# Antibody replacements against cysteine-rich repeat secretory protein 38

Target, a Gnk2-homologous domain of Arabidopsis thaliana cysteine-rich repeat secretory protein 38: FENRFYLYNVKNVSDPSTFNSQTKALLTELTKKATTRDNQKLFATGEKNIGKNKLYGLVQCTRDLKSITCKACLNGIIGELPNCCDGKEGGRVVGGSCNFRYEIYPF

Starting antibody Fv: VH: EVQLVESGAEVKKPGSSVKVSCKASGYTFSESNVHWVRQAPGQGLEWMGGIDLDFDETHYAQKFQGRVTITADESTSTAYMELSSLRSEDTAVYYCARLNLMGNVAFDVWGQGTTVTVSS VL: QSALTQPASVSGSLGQSVTISCTGTSSNIGRYDSVSWYQQHPGKAPNLMIYETTRQSGVSNRFSGSKSGNTASLTISGLQAEDEADYYCSSDAERSSWVFGGGTKLTVL

The predicted pose of the binder on its target:
Amino acid sequence: FENRFYLYNVKNVSDPSTFNSQTKALLTELTKKATTRDNQKLFATGEKNIGKNKLYGLVQCTRDLKSITCKACLNGIIGELPNCCDGKEGGRVVGGSCNFRYEIYPF
Amino acid sequence: EVQLVESGAEVKKPGSSVKVSCKASGYTFSESNVHWVRQAPGQGLEWMGGIDLDFDETHYAQKFQGRVTITADESTSTAYMELSSLRSEDTAVYYCARLNLMGNVAFDVWGQGTTVTVSS
Amino acid sequence: QSALTQPASVSGSLGQSVTISCTGTSSNIGRYDSVSWYQQHPGKAPNLMIYETTRQSGVSNRFSGSKSGNTASLTISGLQAEDEADYYCSSDAERSSWVFGGGTKLTVL
Repeated sequence: FENRFYLYNVKNVSDPSTFNSQTKALLTELTKKATTRDNQKLFATGEKNIGKNKLYGLVQCTRDLKSITCKACLNGIIGELPNCCDGKEGGRVVGGSCNFRYEIYPF
Repeated sequence: EVQLVESGAEVKKPGSSVKVSCKASGYTFSESNVHWVRQAPGQGLEWMGGIDLDFDETHYAQKFQGRVTITADESTSTAYMELSSLRSEDTAVYYCARLNLMGNVAFDVWGQGTTVTVSS
Repeated sequence: QSALTQPASVSGSLGQSVTISCTGTSSNIGRYDSVSWYQQHPGKAPNLMIYETTRQSGVSNRFSGSKSGNTASLTISGLQAEDEADYYCSSDAERSSWVFGGGTKLTVL
């Protein structure tokens, strides 16, 4: 079995609209990187500057997934950003076969 | 509503080419892939190929390698399939289909089909 | 030979149940975890019915999917006349390719 948990930093960003769009953009970019046709790790990290902050991201699938099912899993949980993490300085969604995390600090 | 609308029926001579268009609406075009599936009269479905918009990569069934070219124009949300060196056995209905990449990885939306007839 | 094997035809009486099988047969196809099922009426485009065991929106609960080993199955209970159609399974294969089974014609008696 696995533990599903939903973690977010309680601090709100000053410009939620921009932060949310940049967070989605980073996680979407990492999803592409993790699911290239030849990527056997199904894992990617990266960072992006947002104003005075730096956004750090991670996406990961279980190694039993094919690249295309990993992409679909990550896209699915990234679509939950408005529900889990709207305007929050950090967040994580852990599902059955994939997870993501973002923070404004390295982790 | 998600839709795929294909171009109209074509009548072609052997040795020529056909290019079928597939206009997408009702979703973000870049978030899914477009594939092409054909069906000869009285026959089953036959996958021809698809395009992955994230990597601008195409994949073709070996049977069609060298004769088929699949492209997309994100600015018009339109995919294209061109089949060259047509033969009478290429007479078929050509479908475009969306490969869903937001959960269930399956062909969840289909075009209406484009009939291509190859005759002399 | 097709990489996914389906019976060419199946039949059942109104109100009965039928099962259509889809078996992987070769090392040149990928995993069968993402098997999907399509219904096609004459002159119409295929329609996605089931992804794995999940029915698509608007699909009757008379349709169910299951899998055991390398064989996926589509079961249609309470057969109705409109269920008479062709049914295809599909799966992804290696190198981002896709395959369809040869199709099964369902006749409702």

The target site combines helical residues (K32, T35, S67, I68, T69, K71, A72, N75 and G76) with loop residues (T36, R37, D64, L65 and K66). Antibody residues carry H: for the heavy chain or L: for the light chain, while target residues have no prefix. Numbering is sequential along each chain.

All structures and effects described here come from computation, and none has been checked by experiment. Each candidate is built on and compared with the baseline, the best design up to that point.

## H:E31D, L:Q56H and L:R95G

Q: H:E31 in CDR-H1 grazes K24, while L:Q56 in CDR-L2 and L:R95 in CDR-L3 have no consistent partner on the target. What follows from replacing them with aspartate, histidine and glycine?

A: The candidate is predicted to bind more weakly, so the starting design remains the baseline. It has no reliable modelled placement, and the sparse original contacts do not explain the loss.

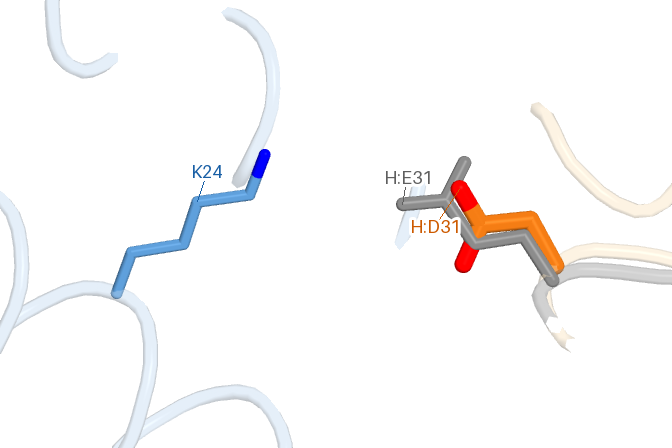
H:E31D is shown near K24, with the old side chain gray, the new one orange and the target residue blue. Dashes in these pictures mark polar contacts in a single prediction; the text goes by what most predictions agree on, which may be fewer bonds.

## H:E31D, H:L99H and H:L101D

Q: In CDR-H3, H:L99 brushes I68, and H:L101 rests against I68 while its backbone hydrogen-bonds to N75. What if they become histidine and aspartate, alongside H:E31D near K24?

A: These replacements are predicted to weaken binding greatly and are dropped. The new contacts are uncertain. A charge beside hydrophobic I68 is a plausible cause, though no single replacement can be blamed.

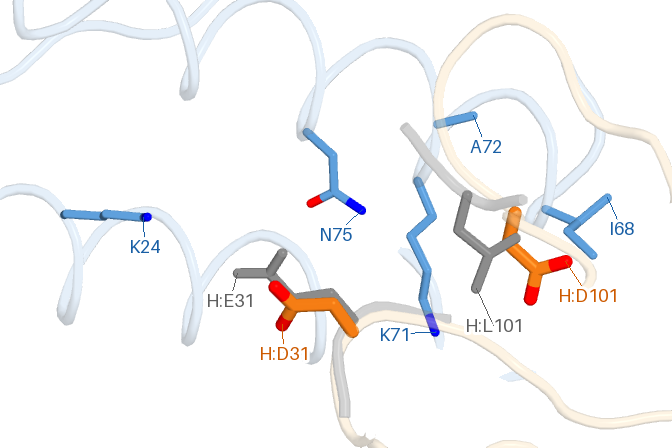
H:L101D and H:E31D are overlaid on the baseline pose with target K24, I68, K71, A72 and N75.

## H:F55K, H:H59G and H:M102D

Q: In CDR-H2, H:F55 lies against K32 and T36, and H:H59 touches and hydrogen-bonds to R37. H:M102 in CDR-H3 contacts N75. How do lysine, glycine and aspartate fare in their places?

A: Together they are expected to reduce affinity sharply, and the baseline stands. No dependable structure emerges, but the lysine may repel K32, and glycine has no side chain to offer R37.

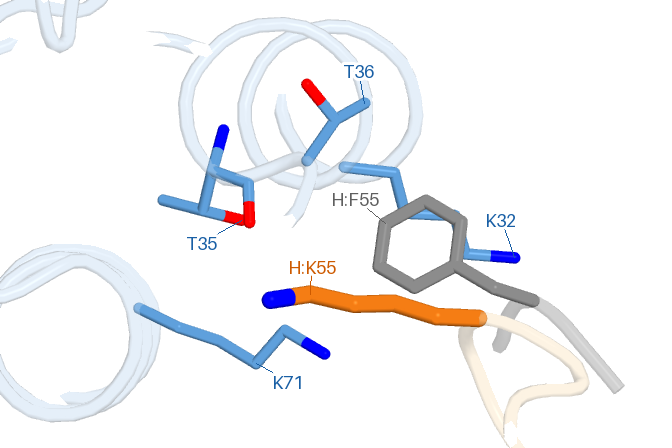
H:F55K is overlaid on the baseline pose with target K32, T35, T36 and K71.

## H:H59Y, H:L101S and H:M102T

Q: H:H59 engages R37, H:L101 meets I68 and N75, and H:M102 leans on N75. What happens with tyrosine at the first position and small hydroxyl side chains at the others?

A: The combination is predicted to destabilize the complex and is not kept. Its geometry is unresolved. Serine probably covers I68 less well than leucine does, although the other replacements may contribute.

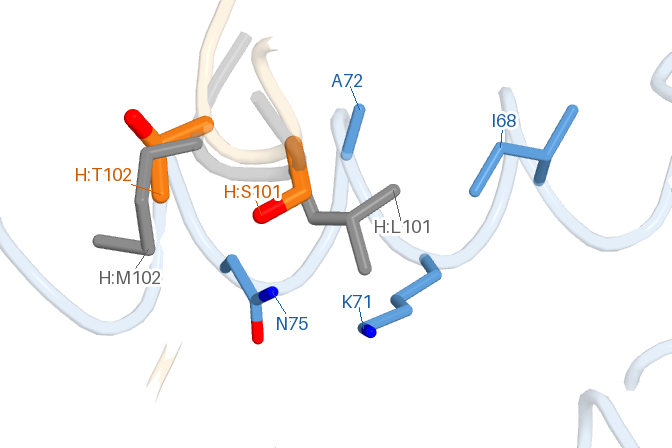
H:L101S and H:M102T appear with target I68, K71, A72 and N75.

## H:D52W

Q: H:D52 in CDR-H2 forms a salt bridge with K71. What does tryptophan do here?

A: The antibody is predicted to bind far more weakly, so the aspartate stays. The candidate cannot be placed with confidence. Losing the charge that pairs with K71, adding a bulky ring, or both could account for this.

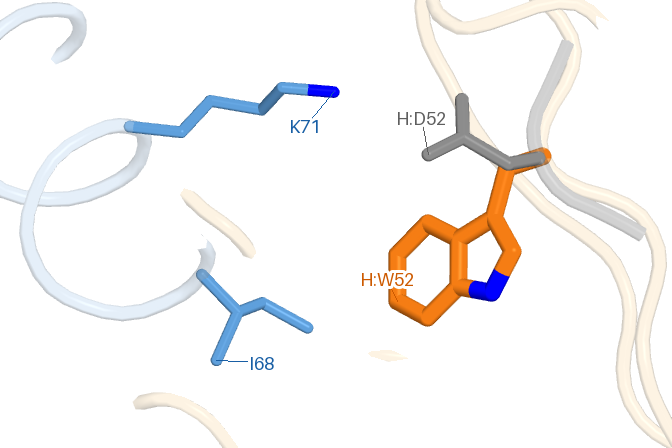
H:D52W is overlaid on the baseline pose with target I68 and K71.

## H:H59Y, L:D92H and L:S96N

Q: H:H59 hydrogen-bonds to R37. In CDR-L3, L:D92 forms a salt bridge with K66, and L:S96 skims R37. What is the effect of tyrosine, histidine and asparagine at these positions?

A: The set is predicted to destabilize the complex severely and is discarded. With no trustworthy structure, the reason is tentative, but histidine cannot supply the negative charge that pairs with K66.

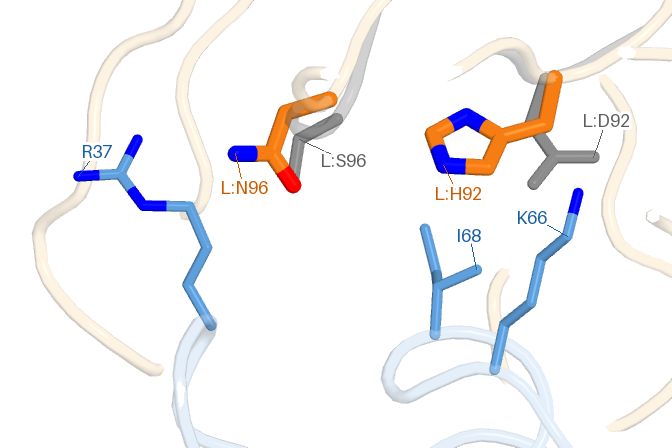
L:D92H and L:S96N are overlaid on the baseline pose with target R37, K66 and I68.

## H:F55L, H:M102N and L:G30E

Q: H:F55 contacts K32 and T36, H:M102 contacts N75, and L:G30 in CDR-L1 makes no lasting target contact. How do leucine, asparagine and glutamate compare?

A: This candidate is predicted to bind far more tightly, and all three replacements enter the baseline. H:L55 still rests on K32, H:N102 lightly touches A72, N75 and G76, and L:E30 finds no regular partner.

Nearby, H:E57 now lies against R37 and hydrogen-bonds to its backbone, and the backbone of H:T58 also hydrogen-bonds to R37. H:V105 loses its packing with I68. The smaller leucine may let CDR-H2 settle toward R37, but the credit cannot be divided among the replacements.

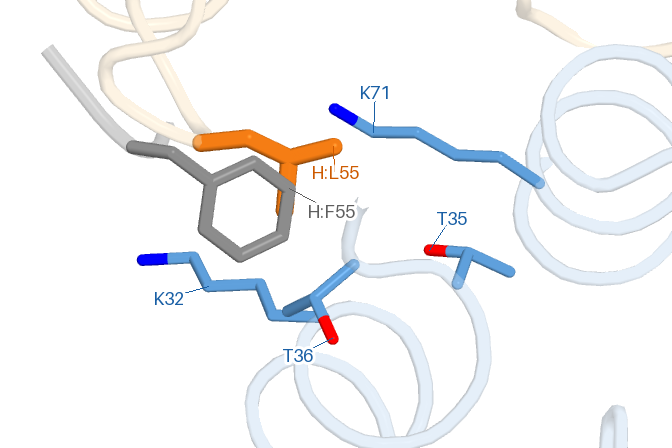
H:F55L appears with target K32, T35, T36 and K71.

## H:L99K

Q: In the current baseline, H:L99 sits against I68. What happens when it becomes lysine?

A: A large drop in affinity is expected, and leucine is retained. The bound arrangement is uncertain, but lysine would likely have to shed water from its charged tip beside an isoleucine that offers no compensating polar interaction.

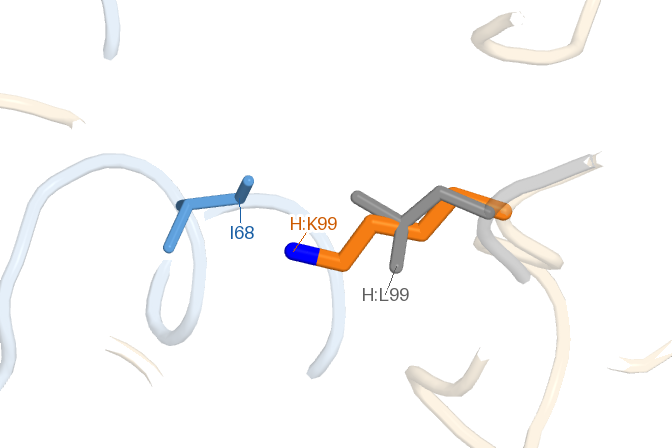
H:L99K is overlaid on the baseline pose with target I68.

## H:D54W

Q: H:D54 in CDR-H2 lies against K32 and K71 and forms salt bridges with both. How does tryptophan fare?

A: It is predicted to weaken binding greatly, leaving the baseline unchanged. No convincing placement is found. As at H:D52, the likely problem is a large neutral ring where a compact acid complements the target's positive charge.

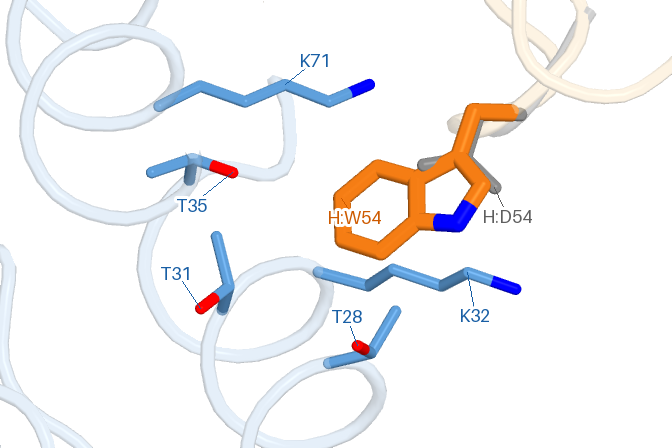
H:D54W is overlaid on the baseline pose with target T28, T31, K32, T35 and K71.

## H:N104W

Q: H:N104 in CDR-H3 makes only glancing contact with A72. How does tryptophan fare at this position?

A: The replacement is expected to enhance affinity and joins the baseline. H:W104 also just grazes A72, so direct contacts do not explain the gain. An effect on the shape of the loop is one possibility.

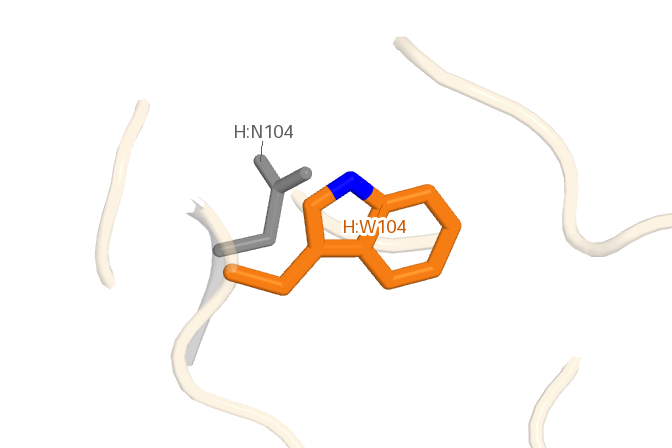
H:N104W is shown with no target residue close enough to be drawn.

## H:L101R

Q: H:L101 now nestles against I68 and A72, with its backbone hydrogen-bonded to N75. What does arginine do in its place?

A: Arginine is predicted to destabilize the complex severely and is not adopted. Its contacts cannot be assigned reliably. The nonpolar surface of I68 and A72 probably suits leucine better, which also fits the losses in candidates carrying aspartate or serine here.

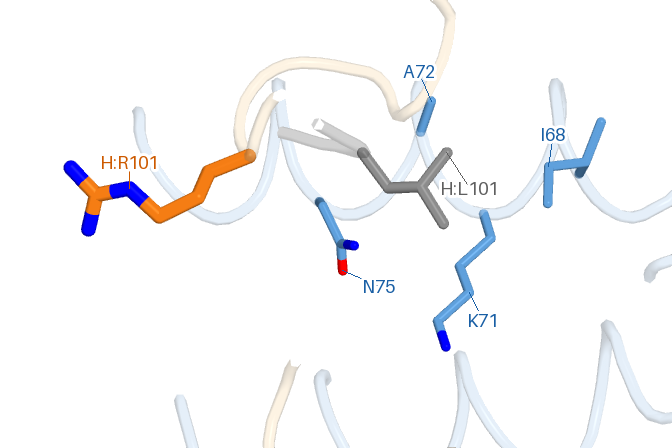
H:L101R is overlaid on the baseline pose with target I68, K71, A72 and N75.

## H:L55D, H:W104F and L:D92V

Q: H:L55 contacts K32 and T36, H:W104 brushes A72, and L:D92 pairs with K66 while touching I68. What results from aspartate, phenylalanine and valine?

A: Much weaker binding is predicted, with no well-defined complex, and the baseline holds. Valine cannot form the salt bridge to K66, and aspartate may give up useful packing along K32. Neither effect is separable from that of the smaller ring at H:104.

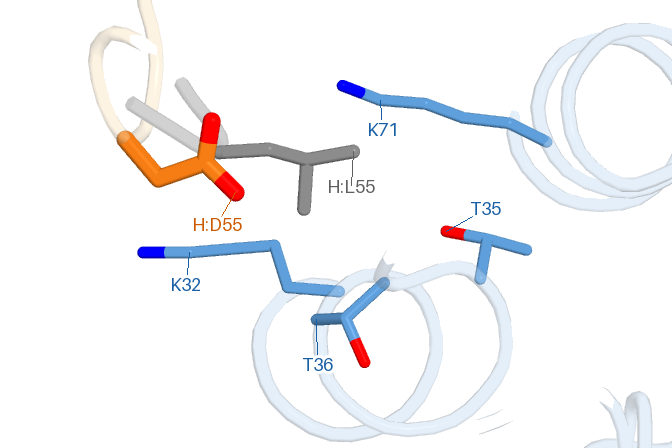
H:L55D is overlaid on the baseline pose with target K32, T35, T36 and K71.

## L:W98F

Q: L:W98 in CDR-L3 has no persistent contact with the target. What happens when it shrinks to phenylalanine?

A: The change is predicted to strengthen binding and is carried forward. L:F98 lightly touches I68. H:V105 and L:S96 gain packing against I68, while H:L99 and L:D92 lose theirs. The smaller ring may allow the two CDR3 loops to fit around that residue more favorably.

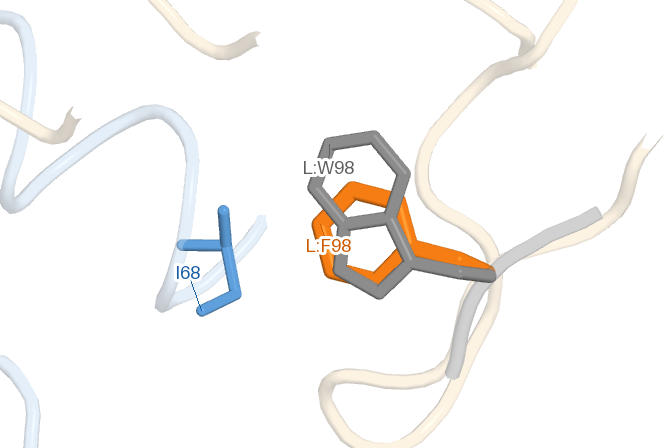
L:W98F appears with target I68.

## L:R31A

Q: L:R31 in CDR-L1 hydrogen-bonds through its backbone to K66. What is the effect of trimming it to alanine?

A: Predicted affinity is essentially unchanged, and the baseline keeps arginine. L:A31 has no stable target contact, but L:D33 gains a salt bridge with K66, which may offset the lost hydrogen bond.

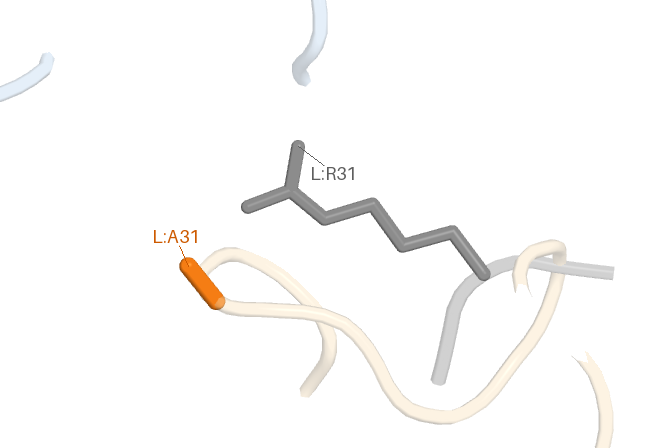
L:R31A is shown with the baseline antibody overlaid on the new pose and no target residue close enough to be drawn.

## H:L55Y

Q: H:L55 now rests against K32 and K71. How does tyrosine compare?

A: The candidate is predicted to bind more weakly, so leucine stays. H:Y55 contacts K32, T35, T36 and K71 and hydrogen-bonds to T35, while L:D92 and L:F98 gain packing with I68.

However, H:D54 loses its salt bridge to K71 and its packing against K32, though its backbone gains a hydrogen bond to K32. H:E57 also stops resting on T36. The larger ring seems to make its own contacts at the expense of more valuable ones nearby.

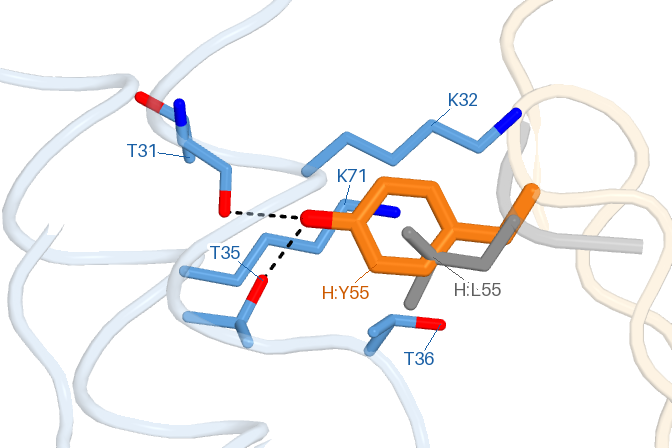
H:L55Y appears with target T31, K32, T35, T36 and K71.

## The design with H:F55L, H:M102N, H:N104W, L:G30E and L:W98F

This is the best design of the series. Its interface is modelled with confidence, and it is predicted to bind far more tightly than the starting antibody.

Its sequence: VH: EVQLVESGAEVKKPGSSVKVSCKASGYTFSESNVHWVRQAPGQGLEWMGGIDLDLDETHYAQKFQGRVTITADESTSTAYMELSSLRSEDTAVYYCARLNLNGWVAFDVWGQGTTVTVSS VL: QSALTQPASVSGSLGQSVTISCTGTSSNIERYDSVSWYQQHPGKAPNLMIYETTRQSGVSNRFSGSKSGNTASLTISGLQAEDEADYYCSSDAERSSFVFGGGTKLTVL

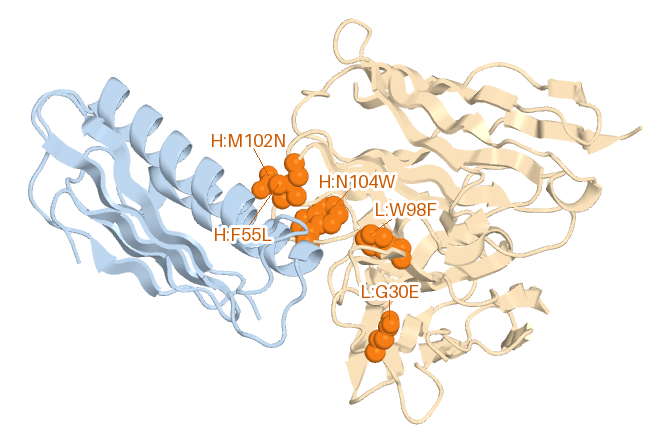
The whole complex shows the target in pale blue and the antibody in pale orange, with side chains that differ from the start as orange spheres.

## What this target wants from a binder

The predictions favor compact acids facing the target's lysines: H:D52 with K71, H:D54 with K32 and K71, and L:D92 with K66. Single replacements support the first two, although only tryptophan is compared, whereas L:D92 changes only in combinations. Beside these, H:E57, H:H59 and the backbone of H:T58 hold R37 through hydrogen bonds.

Around I68, T69 and A72, the favored side chains are mostly aliphatic. H:L101 and H:V105 cover this surface with help from L:S96, and leucine is preferred to lysine at H:99. The backbones of H:L101 and H:G103 add hydrogen bonds to N75 and A72, respectively. The predictions also prefer leucine to tyrosine at H:55, phenylalanine to tryptophan at L:98, and tryptophan to asparagine at H:104. The separate value of H:N102 and L:E30 is unknown.

The predictions argue against putting charge at H:99 or H:101, trading the lysine-facing aspartates for neutral side chains, and adding bulk at H:55 that disturbs a neighboring salt bridge.